Side-Chain Substitutions in a Nanobody Against a DUF4313 Protein

Target, a DUF4313 domain-containing protein from Mammaliicoccus sciuri: MKVNYNNKTLKIDVELYLTGTTGIIAYDEDGEVYGQLTTNTVVPMLEEWITVDTNNYPSVDKALIEAGIIEQEPITYVHSGFCSYPMYSLTDEVCSIALESSE

Starting nanobody: QVQLQESGGGLVQAGGSLRLSCAASGRTDSIYAMGWFRQAPGKEREFVAAINLESGSSYDADSVKGRFAISRDNAKNTVYLQMNSLKPEDTAVYYCAAFARYKEGGRYIRYKYWGQGTQVTVSS

The predicted pose of the binder on its target:
């Protein structure tokens, strides 16, 4: 999966962690880790509900929406420290890919 | 198809309590999570709480954390929202939601189902 962010094309990998959380890891075009675009600020309730790190990656949620990775409207906001992070559902397509990979 | 029937709404004084119920019927074996959303006049629908029906893990929105508790009774295909220390700003129509998935042709397909809503009015 690919996302355009900050004039870069990033390769996105959606990972289910052993804790039951889902993470989005971004790689640059050279295959180097760009960063983790999700936060682990909540106890996992649903694997498809993810918290986007818009503090370290401003507006990256808009880029993820445009790429069809997350749904357009946040479910809620999660407060941690002085930051507020939007929680989104993965799209049906991405959720299906992530669940198939974990089998 | 999944059908959701909400109950338990009404008028209550501030500081009081209500318990909402949502009973699911139909293809309930496909439901993996249920939750509550609310919509106040002039506002967008907002998340209140949800529960994973398999694990029992739950999440409450910050605006209700410590005051509301979601729970389940899997034998009755029912979830509850216990609402304590109610405030006038909790006044809204409360909607039950169910999240279902099936495996079709080697793929998972997800559906969301909504109840009709139940009114909660908290007077000062």
């Amino acid at each position: 999966m690919k996302v355009n962010y900050n004039n870069k094309t990033l390769k996105i990998d959606v990972e289910l962690y052993l804790t039951g959380t889902t993470g989005i890891i971004a790689y640059d075009e050279d295959g180097e880790v760009y960063g983790q675009l999700t936060t682990n600020t909540v106890v996992p309730m649903l694997e498809e509900w993810i918290t986007v790190d818009t503090n370290n990656y401003p507006s990256v949620d808009k880029a993820l929406i445009e790429a069809g990775i997350i749904e357009q409207e946040p479910i809620t906001y999660v407060h941690s420290g002085f930051c507020s992070y939007p929680m989104y559902s993965l799209t049906d397509e991405v959720c299906s890919i992530a669940l198939e990979s974990s089998e | 198809q999944v059908q959701l029937q909400e109950s338990g709404g009404g008028l209550v004084q501030a500081g009081g309590s209500l318990r909402l119920s949502c009973a699911a019927s139909g293809r309930t074996d496909s439901i993996y999570a249920m939750g509550w959303f609310r919509q106040a006049p002039g506002k967008e629908r907002e998340f209140v709480a949800a529960i994973n029906l398999e694990s029992g893990s739950s999440y409450d929105a910050d605006s209700v954390k410590g005051r509301f508790a979601i729970s389940r009774d899997n034998a009755k295909n029912t979830v509850y929202l216990q609402m304590n220390s109610l405030k006038p700003e909790d006044t809204a129509v409360y909607y039950c939601a169910a999240f279902a998935r099936y495996k079709e042709g080697g793929r998972y397909i997800r559906y969301k189902y909504w109840g009709q809503g139940t009114q909660v009015t908290v007077s000062s």

The target site centers on a loop where greasy Met45 and Leu46 precede acidic Glu47 and Glu48. Strand residues Trp49, Ile75 and Met87 and a helical stretch from Asp92 to Glu100 also contribute. Numbering is sequential along each chain, not by an antibody scheme. All structures and effects here are computed predictions, unverified by experiment.

Substitutions are always in the binder. Each candidate is built on and compared with the template, the best design so far.

Problem: Is Ala33Trp/Arg110Met likely to make the binder stickier toward the target?

Solution: No, likely much less sticky. Ala33 in CDR1 rests on target Leu46, while Arg110 in CDR3 forms salt bridges with target Glu48 and Asp92. Added bulk or lost charge could be responsible, but the candidate has no reliable pose.

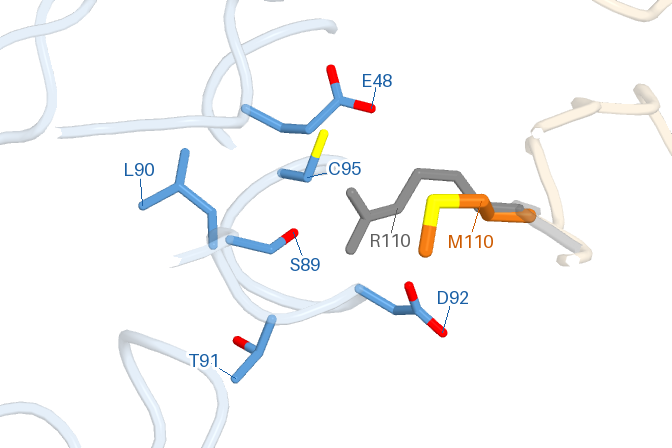
Arg110Met overlaid on the template's pose near target Glu48 and Asp92, with old side chains gray, new ones orange and target residues blue. Here and below, any dashes link polar atoms that lie close in one sampled model; some don't hold up in repeat predictions, and the text doesn't count them.

Problem: Would the Phe99Leu/Arg101Leu variant be predicted to bind more weakly than the template, or more strongly?

Solution: Much more weakly, most likely. In CDR3, Phe99 lies against target Trp49 and Arg101 pairs with target Glu47. Leucines supply neither ring nor charge, a plausible cost, though the new pose is uncertain.

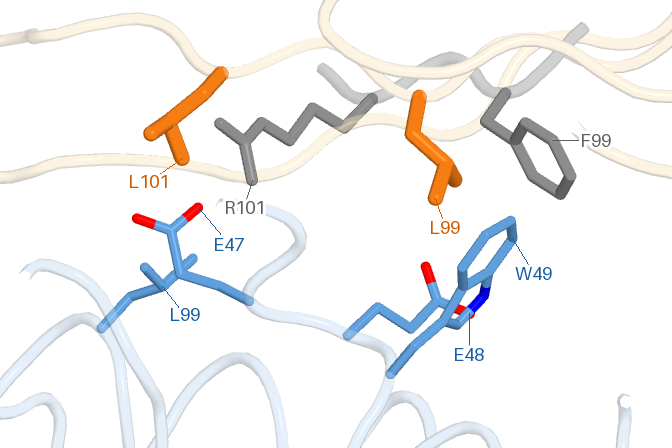
Phe99Leu/Arg101Leu near target Glu47 and Trp49.

Problem: How would predicted binding shift if the binder took on Arg110Leu?

Solution: It would likely weaken. No trustworthy pose emerges, but this template seems to depend on the arginine's salt bridges to target Glu48 and Asp92, which leucine cannot form.

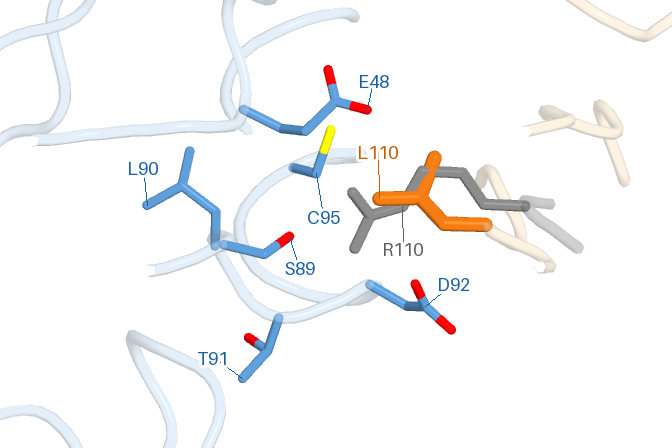
Arg110Leu overlaid on the template's pose near target Glu48 and Asp92.

Problem: Weaker or stronger: the binder with Ser57Asp/Arg110Phe?

Solution: Much weaker, by prediction. Ser57 in CDR2 sits against target Met45. The candidate adds an acid and removes a base while facing an acidic site, which may explain the result, although its placement is unresolved.

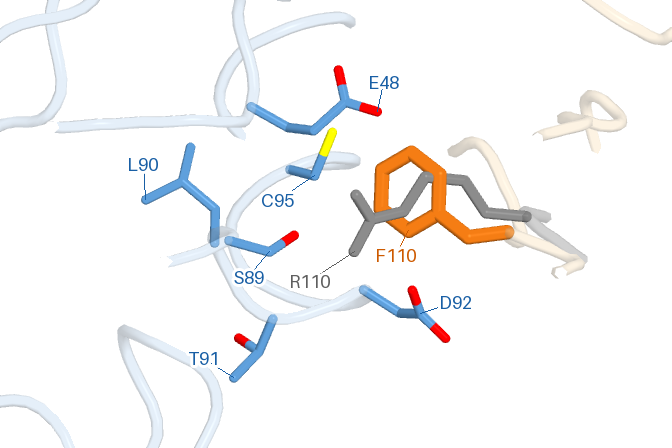
Arg110Phe overlaid on the template's pose near target Glu48 and Asp92.

Problem: Is Ile51Tyr/Ser58Met likely to make the binder stickier?

Solution: No, likely less sticky. Both CDR2 positions only graze target Met45, before and after, so the contacts do not explain the decline.

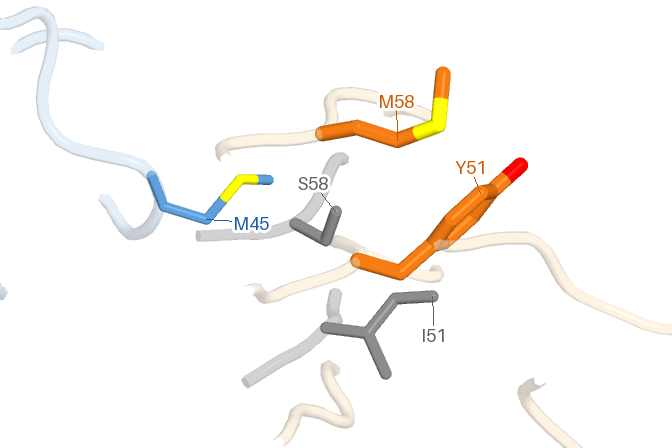
Ile51Tyr/Ser58Met near target Met45.

Problem: Would the Ile51Tyr/Tyr59Ser variant be expected to bind more weakly than the template, or more strongly?

Solution: More weakly, most likely, and its pose is unclear. Tyr59 in CDR2 covers target Val42, Met45 and Met87, a greasy patch that serine is probably too small and polar to fill. Ile51Tyr may share the blame.

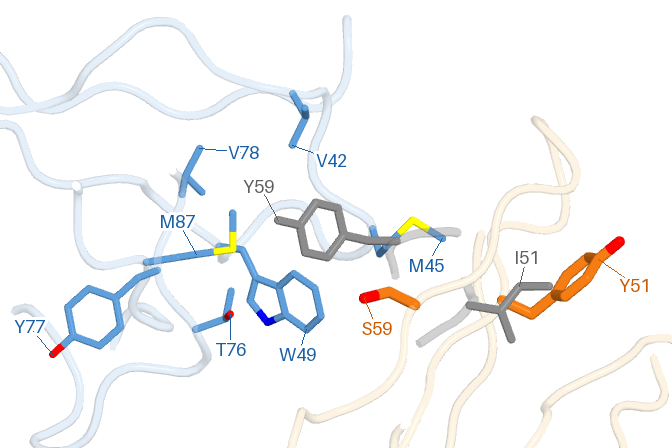
Ile51Tyr/Tyr59Ser near target Val42, Met45 and Met87.

Problem: How would modelled binding shift with Tyr32Arg?

Solution: It would probably strengthen. Tyr32 in CDR1 leans on target Leu46 and hydrogen-bonds to Glu48. Arginine keeps the Leu46 contact and forms salt bridges with both Glu47 and Glu48, so its long, positive side chain appears to suit this greasy yet acidic loop. Binder Arg101 also gains contact with target Leu99. This candidate becomes the template.

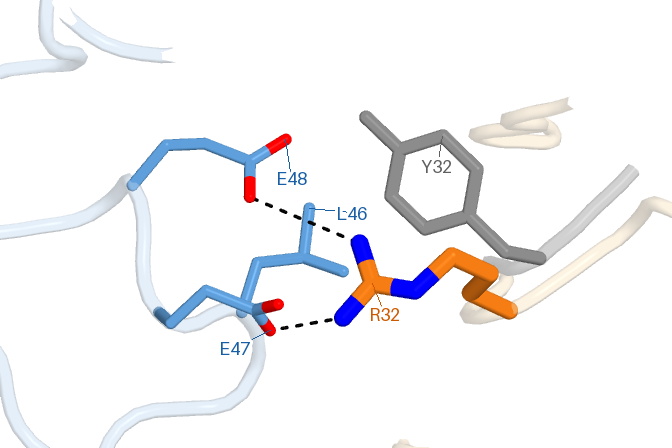
Tyr32Arg beside target Leu46, Glu47 and Glu48.

Problem: Weaker or stronger: the binder with Tyr59Leu/Arg110Leu?

Solution: Much stronger, by prediction. Tyr59 contacts target Val42 and Met45, whereas Leu59 nestles against Met45 and Met87. Leu110 gives up the arginine's salt bridges but still lies against target Glu48 and Cys95, and its backbone hydrogen-bonds to Asp92. Binder Arg101 now pairs with Glu48 too.

Arg110Leu fared poorly alone on the starting design. Perhaps Arg32 and Arg101 now satisfy Glu48, or perhaps Leu59 supplies the gain. Both substitutions join the template.

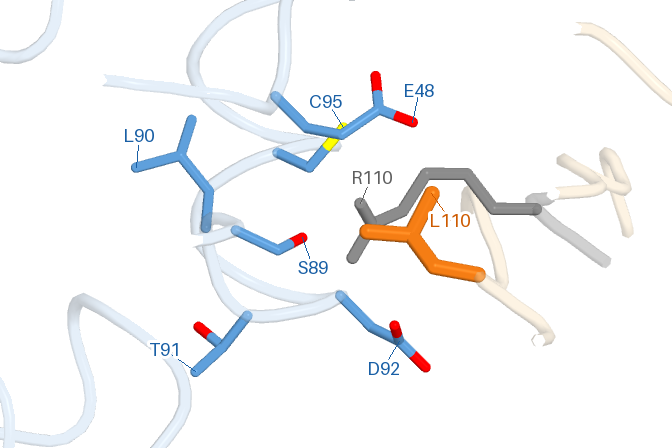
Arg110Leu near target Glu48, Asp92 and Cys95.

Problem: Is Arg32Tyr/Tyr108Leu likely to make the binder stickier?

Solution: No, likely far less sticky. Tyr32 offers a hydrogen bond to target Glu47 in place of the salt bridges. In CDR3, Tyr108 lies on target Ser96 and Leu99; leucine keeps Leu99 but leaves Ser96 for Glu47 and Ile97. The pose shifts and binder Arg101 loses Glu48, so weaker charge pairing is a plausible cause.

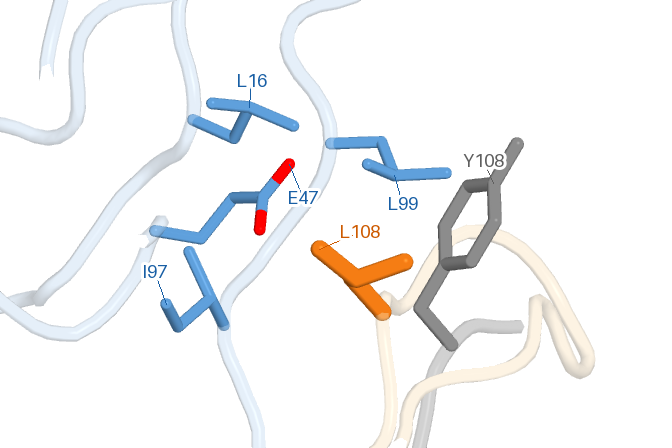
Tyr108Leu near target Glu47, Ile97 and Leu99, with the template overlaid on the new pose.

Problem: Would the Asn52Ser/Leu110Arg variant be predicted to bind more weakly than the template, or more strongly?

Solution: Much more weakly, most likely. Asn52 in CDR2 hydrogen-bonds to the backbone of target Met45, which the shorter serine hardly reaches. Arg110 forms salt bridges with target Glu48, Glu71 and Asp92 but leaves Cys95. Extra charge pairs evidently guarantee nothing, though either substitution could cause the drop.

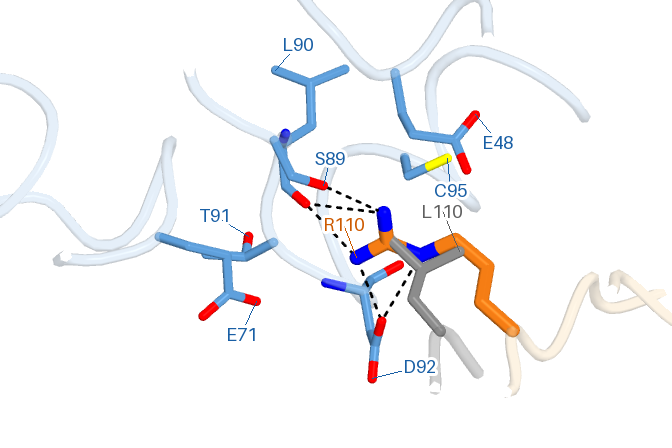
Leu110Arg near target Glu48, Glu71 and Asp92.

Problem: How would computed binding shift with Ser58Ala/Arg101Glu?

Solution: It would likely weaken sharply. Position 58 remains marginal to target Met45. Arg101 pairs with target Glu47 and Glu48 and touches Leu99, whereas glutamate loses these contacts and puts negative charge near Glu47. Repulsion replacing attraction is the likelier explanation.

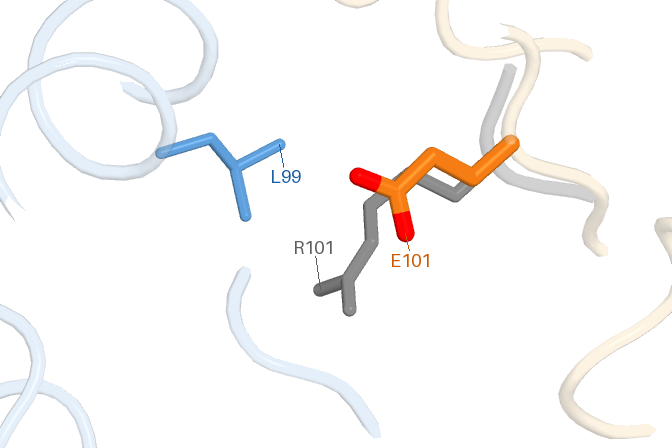
Arg101Glu near target Leu99, with the template overlaid on the new pose.

Problem: Weaker or stronger: the binder with Ser57Asn/Lys112Arg?

Solution: Stronger, by prediction. Ser57 only skims the target loop, while asparagine settles against Val43 and hydrogen-bonds to the Pro44 backbone. In CDR3, Lys112 has no lasting contact and arginine merely brushes target Ile75. The longer reach of the Asn57 amide seems the better explanation, but it is not tested alone. Both join the template.

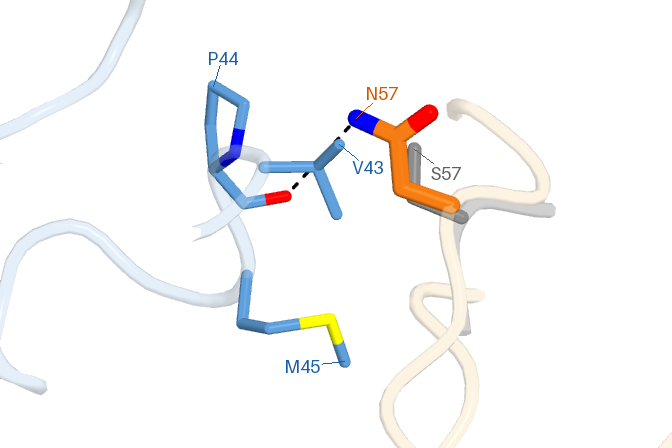
Ser57Asn beside target Val43, Pro44 and Met45.

Problem: Is Arg101Lys/Leu110Ile likely to make the binder stickier?

Solution: No, likely much less sticky. Lysine keeps the salt bridge to target Glu47 but loses Glu48 and Leu99. Isoleucine keeps target Glu48 and Cys95 but loses Asp92, including the backbone hydrogen bond. Charge and greasiness are conserved, so shape seems to matter at one or both positions.

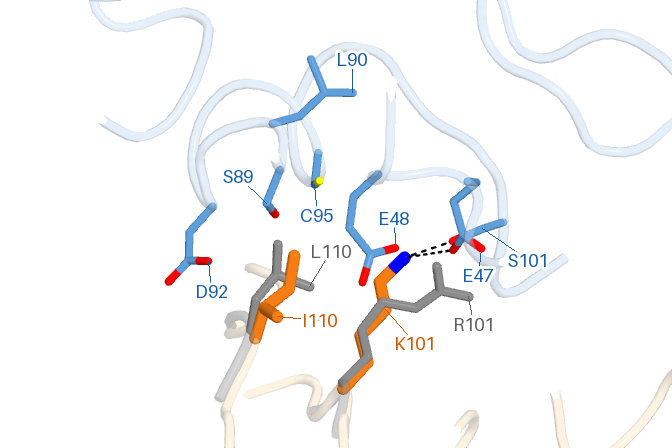
Arg101Lys/Leu110Ile near target Glu47, Glu48, Asp92 and Cys95.

Problem: Would the Asn57Tyr/Arg107Tyr variant be expected to bind more weakly than the template, or more strongly?

Solution: Much more weakly, most likely. Tyr57 lies against target Val43 and Met45 but forfeits the Pro44 hydrogen bond, and binder Leu59 loses Met45, perhaps crowded out by the ring. Position 107 in CDR3 stays peripheral near target Ser96, though its lost positive charge could also count.

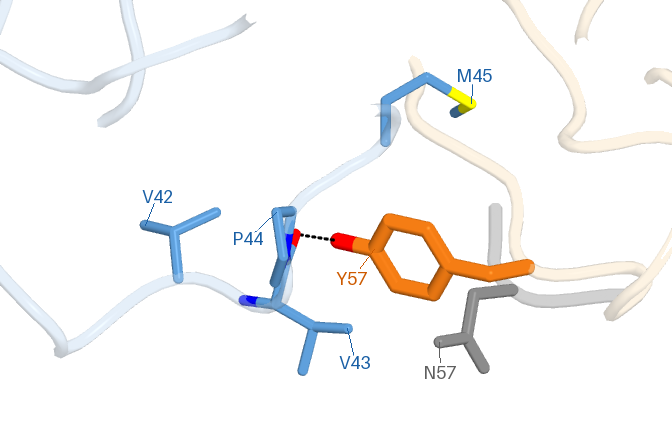
Asn57Tyr beside target Val43, Pro44 and Met45.

Problem: How would predicted binding shift with Arg32Tyr alone?

Solution: It would likely weaken greatly. Tyrosine retains target Leu46 but cannot replace the salt bridges to Glu47 and Glu48. Binder Arg101 also loses Glu48, and Leu110 its hydrogen bond to Asp92, suggesting that Arg32 helps seat CDR3.

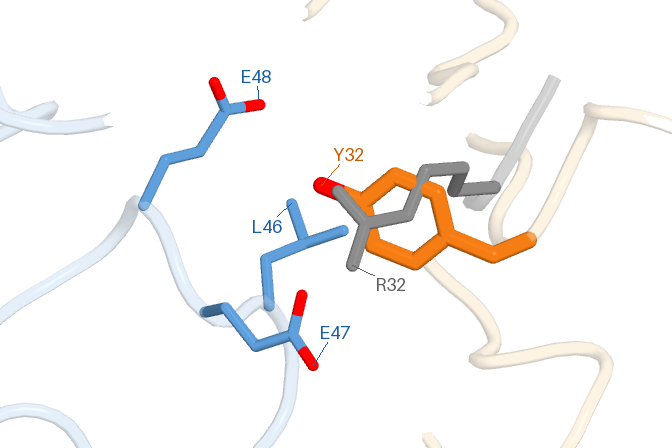
Arg32Tyr beside target Leu46, Glu47 and Glu48.

Problem: Weaker or stronger: the binder with Phe99Tyr/Arg107Lys?

Solution: Neither, by prediction. Tyrosine preserves the aromatic contact with target Trp49 and adds Leu46, while lysine, like arginine, only grazes target Ser96. The essential chemistry apparently survives, and the template stays.

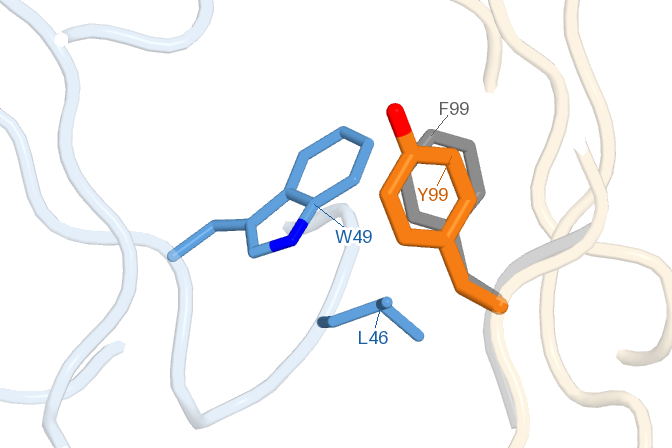
Phe99Tyr beside target Leu46 and Trp49.

Problem: Is Ala50Gly/Ser58Lys likely to make the binder stickier?

Solution: No, likely less sticky. Glycine removes the CDR2 methyl group resting on target Trp49, and Lys58 finds no stable partner where serine skimmed target Val43 and Met45. Binder Arg101 also loses Glu48. Poorer packing or a looser loop may be the cause.

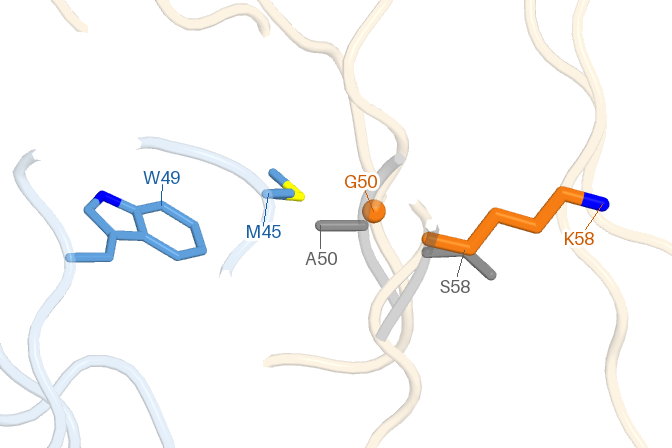
Ala50Gly/Ser58Lys near target Met45 and Trp49.

The best design carries Tyr32Arg/Ser57Asn/Tyr59Leu/Arg110Leu/Lys112Arg. It has a confidently modelled interface and is predicted to bind far more strongly than the starting nanobody.

Final sequence: QVQLQESGGGLVQAGGSLRLSCAASGRTDSIRAMGWFRQAPGKEREFVAAINLESGNSLDADSVKGRFAISRDNAKNTVYLQMNSLKPEDTAVYYCAAFARYKEGGRYILYRYWGQGTQVTVSS

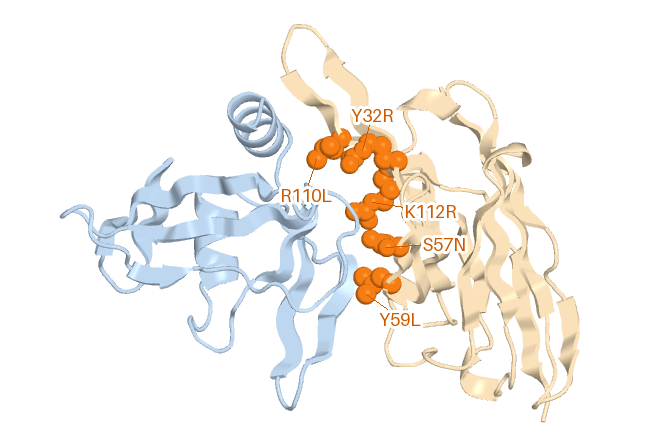
The final complex, with the target pale blue, the binder pale orange and substituted side chains as orange spheres.

The predictions favor arginines at binder positions 32 and 101, facing target Glu47 and Glu48; Arg32 has the clearest support because it is tested alone. They also favor Asn52 and Asn57 for hydrogen bonds to the target loop's backbone, Leu59 on its greasy patch, and Ala50 and an aromatic residue at 99 against Trp49. Binder Tyr108 and Leu110 cover the target helix, although Leu110 is favored only alongside Arg32 and Leu59. In the framework, Phe47 on target Ile75 and Thr76 and Asp62 on target His79 contribute but are never varied.

The predictions disfavor acids near the target's glutamates, bulk at binder positions 33, 51 and 57, and smaller side chains at 50 and 52, though this evidence comes from paired substitutions. Even the conservative pairing of Lys101 and Ile110 is predicted to bind much more weakly, so side-chain shape deserves as much attention as charge.